# Fitting a nanobody to a hemerythrin-like protein

A phenylalanine stands out on the helical surface of our target, a hemerythrin-like domain-containing protein from Azospirillum thermophilum. It shares the site with leucines, alanines, a histidine and several charged residues. What should a binder set against such a mixture?

The target sequence: MDDKCGVSELDGEHRELLTLHNDLVHALLGRASLDLERAFLDTVHHSAALHFRTEGRLIRRTAYARAGEHLADHRRFLAGVLRLRAQATDGPSLCDAALMLRCWLVEHFQEDRDLLDWLRRQARDCL

The starting binder, a nanobody of 121 residues: QVQLVESGGGLVQAGGSLRLSCAASGYTDNIAILGWFRQAPGKEREGVAAMLVRLGIPLYADSVKGRFTISRDKGKNTVYLQMDSLKPEDTATYYCAAIQEIGPGSFKDHWGQGTQVTVSS

Structure prediction before any mutation:
Amino acid sequence: MDDKCGVSELDGEHRELLTLHNDLVHALLGRASLDLERAFLDTVHHSAALHFRTEGRLIRRTAYARAGEHLADHRRFLAGVLRLRAQATDGPSLCDAALMLRCWLVEHFQEDRDLLDWLRRQARDCL
Amino acid sequence: QVQLVESGGGLVQAGGSLRLSCAASGYTDNIAILGWFRQAPGKEREGVAAMLVRLGIPLYADSVKGRFTISRDKGKNTVYLQMDSLKPEDTATYYCAAIQEIGPGSFKDHWGQGTQVTVSS
């Protein structure tokens, strides 16, 4: 199906973020040096920022009704990851960071359900 | 079963280069992490560089960033560590490791036998 309204692109980016976090928590944490684990959080921040650029573009293009609230959530998420990165200075704090990041991803994906439903309605109207 | 065989270690002078290879047999697409760890005598094993296989993203410890490059030949099930500008501090046994997802949230670690890298001053 034509991804003119961006739903397939966002679904793909959500799966990439989930895969990234799952690999941090289940494969890397406790198995690598602290420097590698902290570098992973930098990757999470970067990947989330790129994802939010995609959402922002689609929010503007479709005049998404809840744009203000959604963009504020993006800013909180990115600032939160930087805070977790700064606080993750040993094994226990890195474990805490991973747990908090999981909770935030779940919250973000739930907020994104409304945006995705909006975009799906726009795709039907894009005929 | 996954088996990992390292090669390419040796003795080199400071400032020199080595390229380590890790050949995986029985390799599957469910490997999440494929990377290199090292252990010097009297020190704990530390992560050096890793590939997030599913996304193709490399990670590097700060001590090697800019000097070491991890890469993967998916068709040959081989991961490489190019080590440039080597320092005596890089002297260690280098291990290849694969961290494989064997079920939801379930992982199994596979380790090579190790290859010695010695950097003389």
């Amino acid at each position: 199906m034509d991804d003119k309204c961006g739903v397939s692109e966002l679904d793909g980016e959500h799966r990439e973020l989930l895969t990234l976090h799952n690999d941090l928590v289940h494969a890397l944490l406790g198995r690598a040096s602290l420097d590698l684990e902290r570098a992973f959080l930098d990757t999470v921040h970067h990947s989330a920022a790129l994802h939010f650029r995609t959402e922002g573009r689609l929010i503007r293009r479709t005049a998404y009704a809840r744009a203000g609230e959604h963009l504020a959530d993006h800013r909180r998420f990115l600032a939160g990851v930087l805070r977790l990165r700064a606080q993750a200075t040993d094994g226990p704090s890195l474990c805490d960071a991973a747990l908090m990041l999981r909770c935030w991803l779940v919250e973000h994906f739930q907020e994104d359900r409304d945006l995705l439903d909006w975009l799906r309605r726009q795709a039907r109207d894009c005929l | 079963q996954v088996q990992l065989v390292e090669s390419g270690g040796g003795l080199v002078q400071a400032g020199g280069s080595l390229r380590l290879s890790c050949a995986a047999s029985g390799y599957t697409d469910n490997i999440a992490i494929l990377g290199w760890f090292r252990q010097a005598p009297g020190k704990e094993r530390e992560g050096v560089a890793a590939m997030l296989v599913r996304l193709g993203i490399p990670l590097y410890a700060d001590s090697v960033k800019g000097r070491f490059t991890i890469s993967r030949d998916k068709g040959k099930n081989t991961v490489y560590l190019q080590m440039d500008s080597l320092k005596p501090e890089d002297t260690a046994t280098y291990y290849c490791a694969a961290i494989q997802e064997i079920g939801p949230g379930s992982f199994k670690d596979h380790w090579g036998q190790g290859t010695q890298v010695t950097v003389s001053s």

All structures and binding effects here are computed rather than measured, and may be mistaken. Residues are numbered sequentially along each chain, without an antibody numbering scheme.

At the outset, the binder's CDR2 loop lies against target residues E16, T19, L20, F40 and T43. CDR1 touches the target's A27, CDR3 meets its H26, A27 and R31, and the framework reaches its loop at A32 and S33. Each mutation is made in the best binder so far, which we call the working design, and the mutant is compared with it.

## CDR3 and CDR1 beside the target's A27

How does I99→F affect the starting binder? The mutant is predicted to outperform it. In CDR3, I99 rests against the target's A27 and R31, whereas F99 rests against R31 alone. Elsewhere, the binder's D62 gains a backbone hydrogen bond to the target's D35. A flat ring may suit the long arginine side chain, though the distant bond could also contribute. F99 enters the working design.

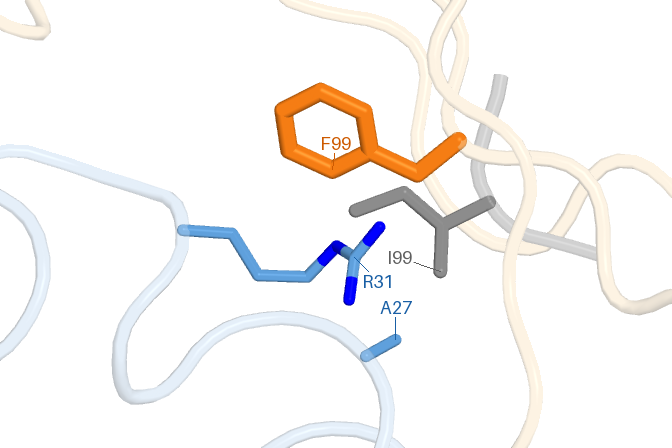
I99→F is shown with the old side chain in gray, the new one in orange, and target residues A27 and R31 in blue. In every panel, a dashed line is a polar contact in that particular model; the description keeps to bonds found in a majority of the models.

Is binding better after I33→Y, or not? It is predicted to be far worse. The CDR1 isoleucine makes a nonpolar contact with the target's A27, and with tyrosine there, the binder cannot be placed reliably. Perhaps the longer, rigid side chain does not fit this arrangement of the loops. The working design keeps I33.

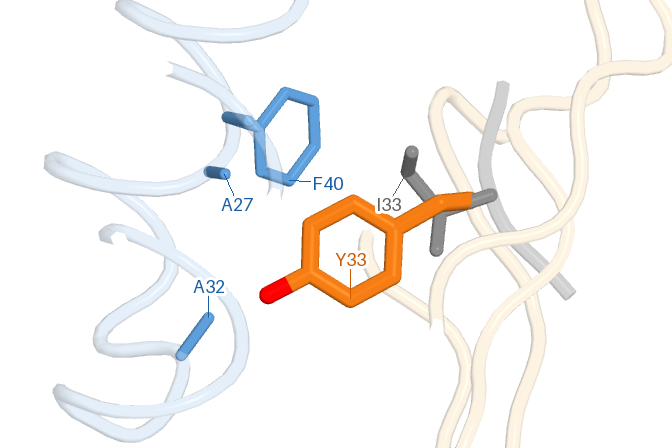
I33→Y appears beside target residues A27, A32 and F40.

## CDR2 against the target's helices

Following L59→W, how does the binder compare with the working design? Its computed binding is much poorer. In the working design, L59 lies against the target's T43, but the mutant has no dependable bound structure. Tryptophan's double ring may be too bulky to sit against this helix, and leucine stays.

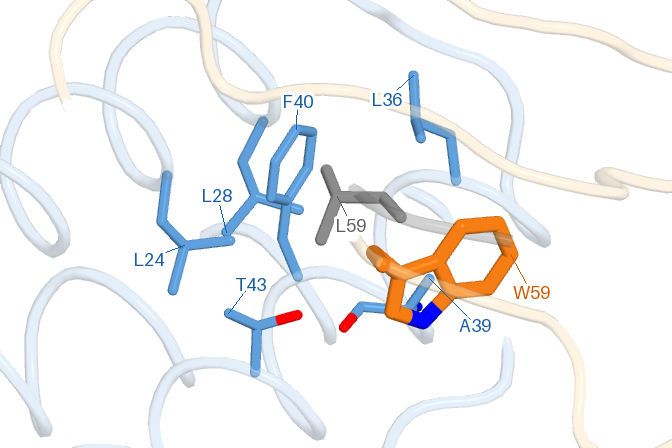
L59→W is drawn with target residues L24, L28, L36, A39, F40 and T43.

Is L55→T a mutation we would regret ordering? Probably, since predicted binding falls sharply. The binder's L55 touches the target's T19 and L20, and threonine leaves the binding position uncertain. Being shorter and more polar, threonine plausibly fails to cover the surface that leucine reaches. We keep L55.

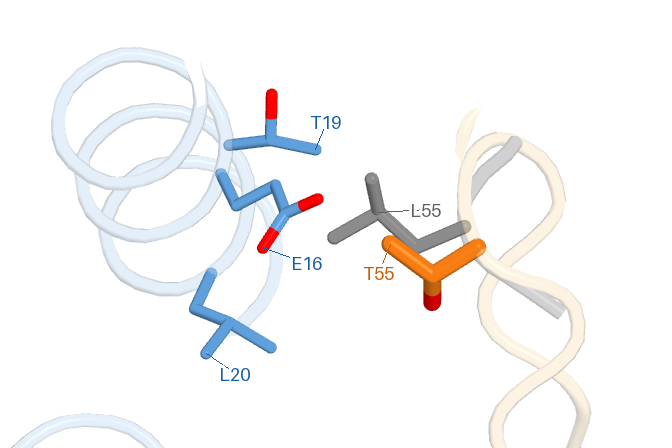
L55→T is shown near the target's E16, T19 and L20.

What does L52→F do to the working design? The mutant is expected to underperform it by a wide margin. The binder's L52 only grazes the target's L20, so a larger side chain might seem able to close the gap. Yet phenylalanine yields no convincing complex. A light contact need not mean there is room for a ring, and L52 remains.

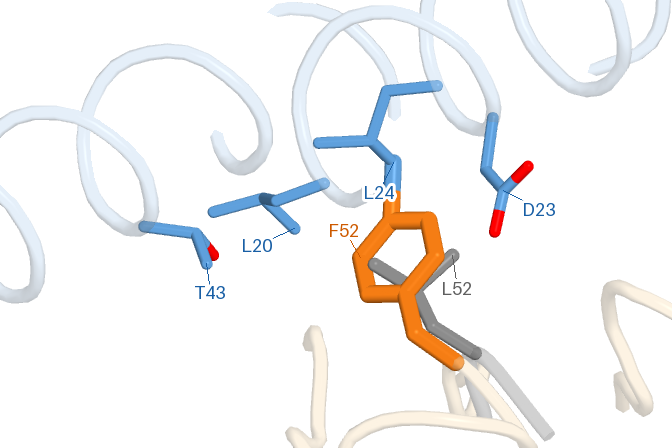
L52→F appears with target residues L20, D23, L24 and T43.

## CDR3 and CDR1 around the target's H26

Does F99→L improve binding, or not? No, the prediction is far worse. The binder's F99 leans on the target's R31, and no reliable placement emerges with leucine. Both leucine and the original isoleucine trail phenylalanine, which suggests that the ring's shape or size matters beyond its being hydrophobic. F99 is retained.

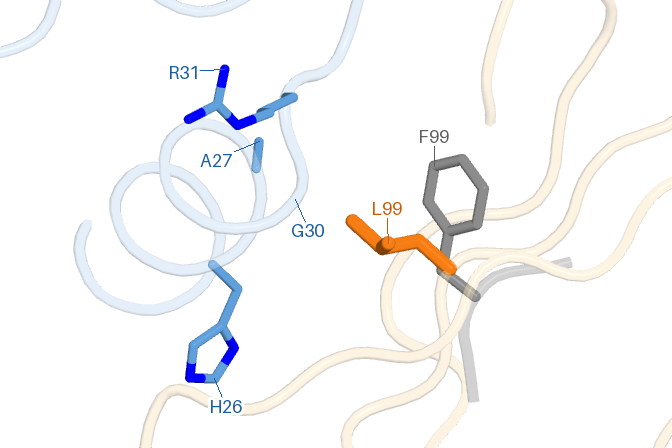
F99→L is drawn beside the target's H26, A27, G30 and R31.

After F107→Y, where does the mutant stand against the working design? It is predicted to bind better. Either ring at this CDR3 position contacts the target's H26, A27 and R31, and the only new contact is between the binder's L59 and the target's L24. A hydroxyl may suit these partly polar surroundings, but it makes no hydrogen bond to the target in this model, so the local contacts do not explain the gain. Y107 is carried forward.

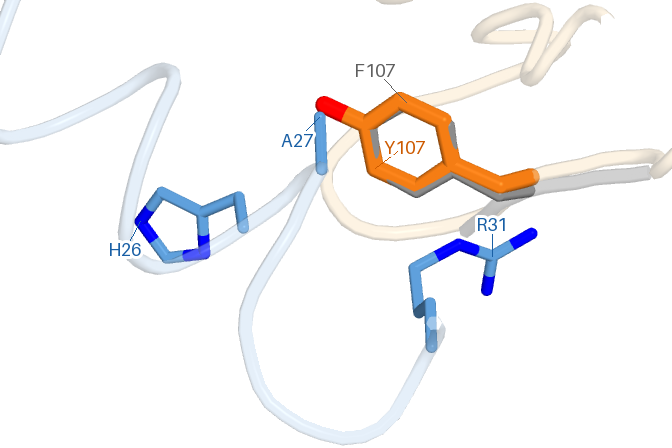
F107→Y is shown with target residues H26, A27 and R31.

Would we regret ordering I33→Y on this working design? No, this time it improves predicted binding. Where isoleucine touches only the target's A27, tyrosine lies against its D23, H26 and F40, and forms hydrogen bonds to its H26 and the backbone of its A27.

The whole binder shifts as well. Its G47 gains a hydrogen bond with the target's A32, backbone to backbone, and its A50 settles against the target's L36 and F40. Meanwhile, binder residues L52 and L59 leave the target's L24, and the binder's L55 leaves the target's T19.

Only Y107 separates this mutant from the earlier I33→Y mutant, so the effect at position 33 depends on position 107. The two tyrosines probably support the new seating together. Y33 joins the working design.

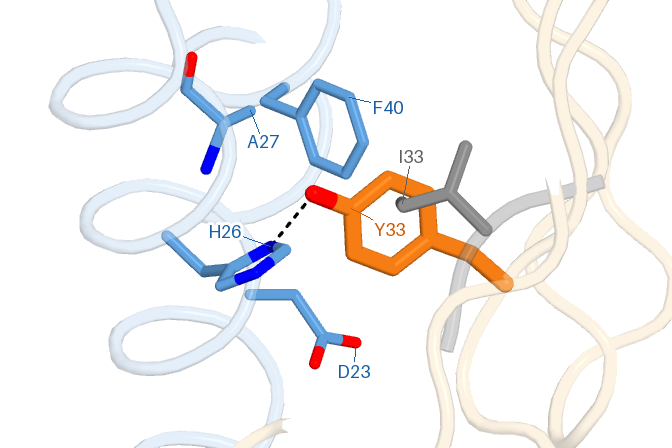
I33→Y appears among target residues D23, H26, A27 and F40.

## The middle of CDR2

How does R54→L affect the binder? The mutant is predicted to fall far short of the working design. Arginine and leucine both rest on the target's T19, so the contacts leave the loss unexplained. One possibility is that a positive charge is useful near a helix carrying the target's acidic E16 and D23, even without a salt bridge. R54 stays.

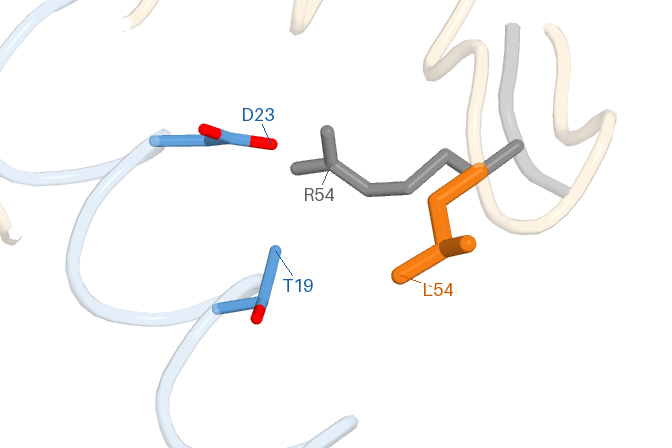
R54→L is drawn with the target's T19 and D23.

Is binding any better after G56→D? No better, but about the same in the prediction. Neither glycine nor aspartate makes a lasting contact with the target, and the loop apparently accommodates the added side chain. With no clear gain, the working design keeps G56.

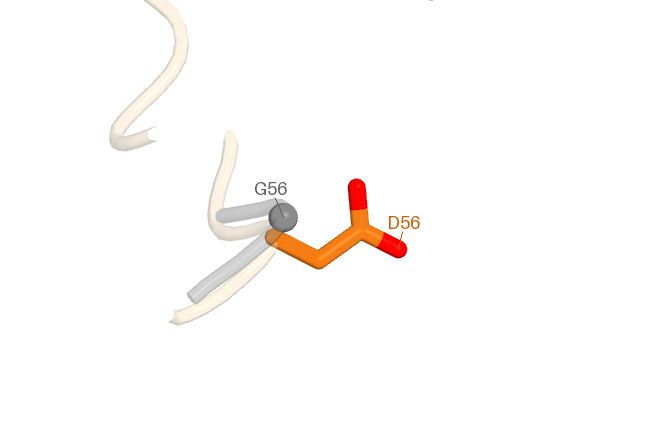
G56→D is shown with no target residue near enough to draw.

## Along CDR3

Following Y107→R, how does binding compare? It is predicted to be much weaker than the working design's. Since the binder shifted, its Y107 lies against the target's N22 and H26, with hydrogen bonds to the target's D23 side chain and to the backbone of its N22 and D23. The arginine mutant cannot be positioned with confidence. A positive charge might look attractive beside an aspartate, but a flexible chain probably cannot replace a ring that holds a hydroxyl in place. We keep Y107.

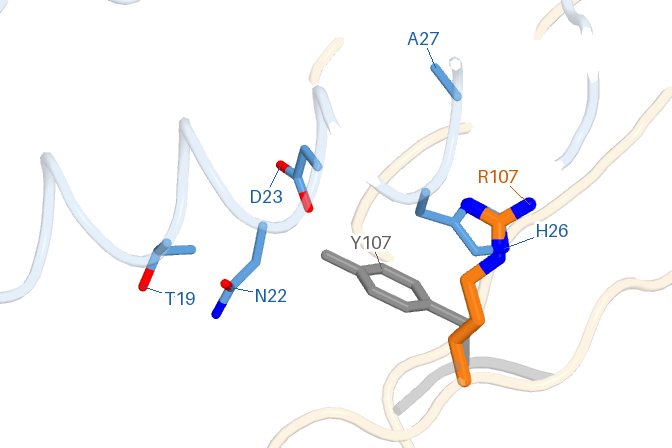
Y107→R is laid onto the working design's pose, beside target residues T19, N22, D23, H26 and A27.

Is F99→M an order we would regret? Very likely, as computed binding gets far worse. The binder's F99 now contacts the target's H26, while methionine reaches both H26 and R31. The binder moves, and its L55, I57 and D109 gain contacts with the target's T19, T43 and R31, respectively.

However, the binder's Y33 loses its packing and hydrogen bond with the target's H26, along with its bond to the target's A27 backbone. The new contacts seem a poor exchange, and the ring at 99 may help hold the binder where Y33 can form those bonds. F99 stays.

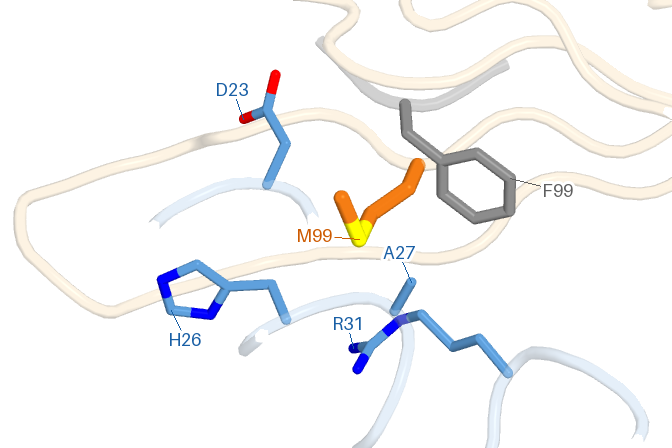
F99→M appears with target residues D23, H26, A27 and R31.

What effect does S106→I have? The mutant is expected to roughly match the working design. Although this binder position adjoins Y107, neither serine nor isoleucine touches the target consistently. The added hydrophobic surface presumably finds nothing to cover, and S106 is kept.

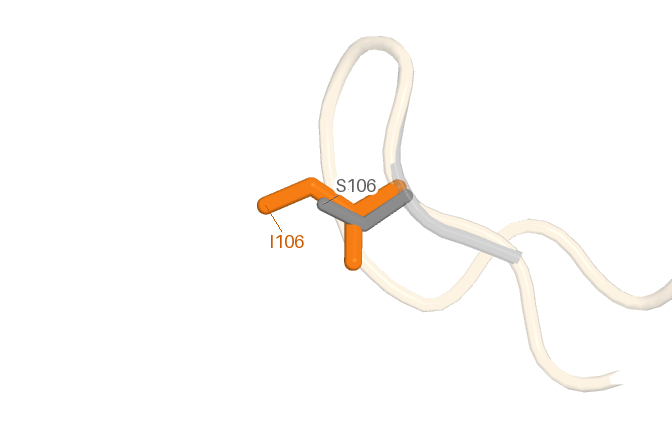
S106→I is drawn without target residues, as none lies close enough.

Does K108→E make binding better, or not? Predicted binding is essentially unchanged. The mutation reverses a charge on the other side of the binder's Y107, but neither lysine nor glutamate holds a contact with the target. Charge seems to matter little at this spot, and K108 remains.

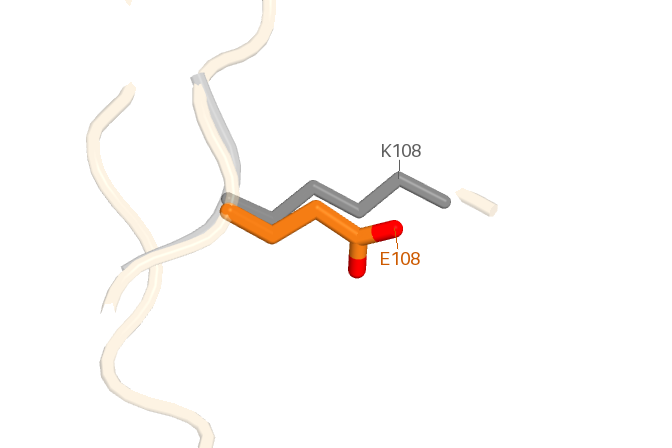
K108→E is shown with no target residue within drawing range.

## The CDR2 and CDR3 sides of the interface

With L59→P, how does the binder measure up to the working design? It is predicted to bind worse. The CDR2 leucine now lies on the target's A39 and F40, and proline keeps both contacts while adding the target's L36. The binder's I57 gains a backbone hydrogen bond to the target's T43 and a contact with its H46, and the binder's K65 forms a salt bridge with the target's D42.

In exchange, the binder's A50 loses the target's L36, and the binder's D62 loses its backbone hydrogen bond to the target's D35. Those losses may outweigh the gains, or proline may strain the backbone. Leucine is retained.

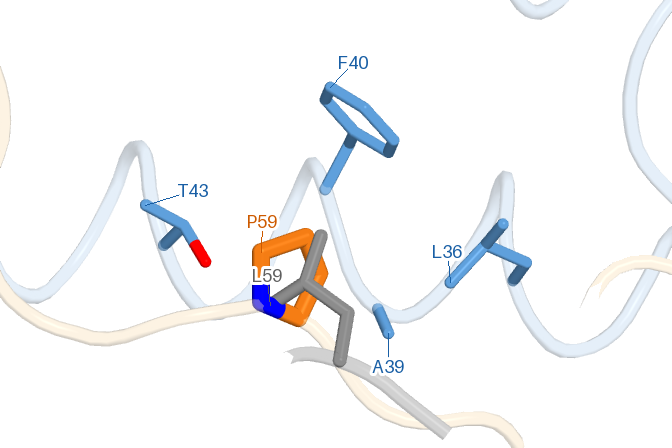
L59→P appears beside target residues L36, A39, F40 and T43.

Would we regret ordering Y107→H? Probably, because predicted binding drops steeply. The CDR3 tyrosine contacts the target's N22 and H26 and forms hydrogen bonds to its N22 and D23, whereas histidine gives no trustworthy complex. Histidine is also aromatic and polar, but it is shorter and may not reach the same partners. Y107 stays.

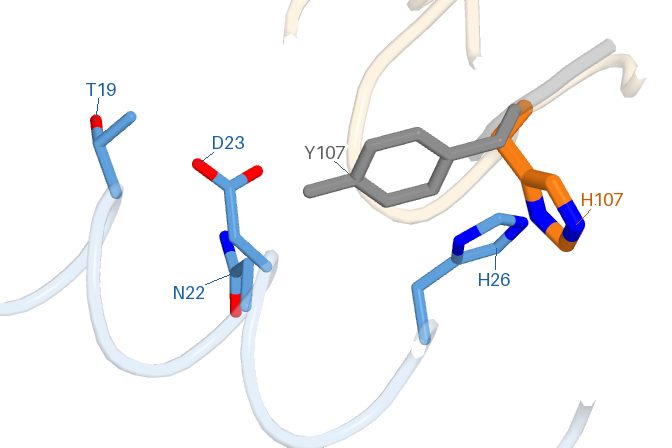
Y107→H is laid onto the working design's pose, with target residues T19, N22, D23 and H26.

## The interface as a whole

The best design overall carries I33→Y + I99→F + F107→Y. It is predicted to bind far better than the starting nanobody, and its interface is modelled with confidence.

Its sequence: QVQLVESGGGLVQAGGSLRLSCAASGYTDNIAYLGWFRQAPGKEREGVAAMLVRLGIPLYADSVKGRFTISRDKGKNTVYLQMDSLKPEDTATYYCAAFQEIGPGSYKDHWGQGTQVTVSS

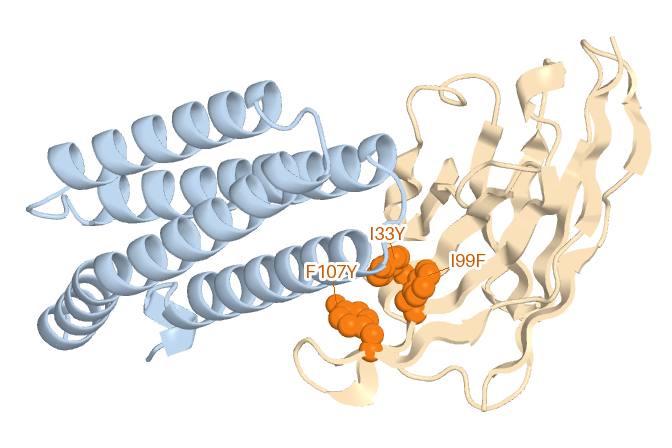
The whole final complex shows the target in pale blue and the binder in pale orange, with side chains that differ from the start as orange spheres.

So what does this target want? The predictions favor three aromatic binder residues around the target's H26: phenylalanine at 99 for packing, tyrosine at 107 for hydrogen bonds to the target's N22 and D23, and tyrosine at 33 to span the target's H26 and F40. Y33 is favored only with Y107 present. The binder's D109 adds another hydrogen bond to the same histidine.

In CDR2, the predictions favor keeping leucines at 52 and 59 against the target's F40, leucine at 55 against its L20, and arginine at 54 beside its T19. Binder residues F37, G47, A50, A61 and D62 extend the modelled interface over the target's loop and the following helix, though their individual importance is untested.

The mutations at binder positions 56, 106 and 108, which lack stable target contacts, make little predicted difference. The predictions argue against larger rings at 52 and 59, proline at 59, threonine at 55, leucine at 54, nonaromatic hydrophobic residues at 99, and arginine or histidine at 107. They favor side chains that preserve the binder's seating and hydrogen bonds, even over ones that add contacts.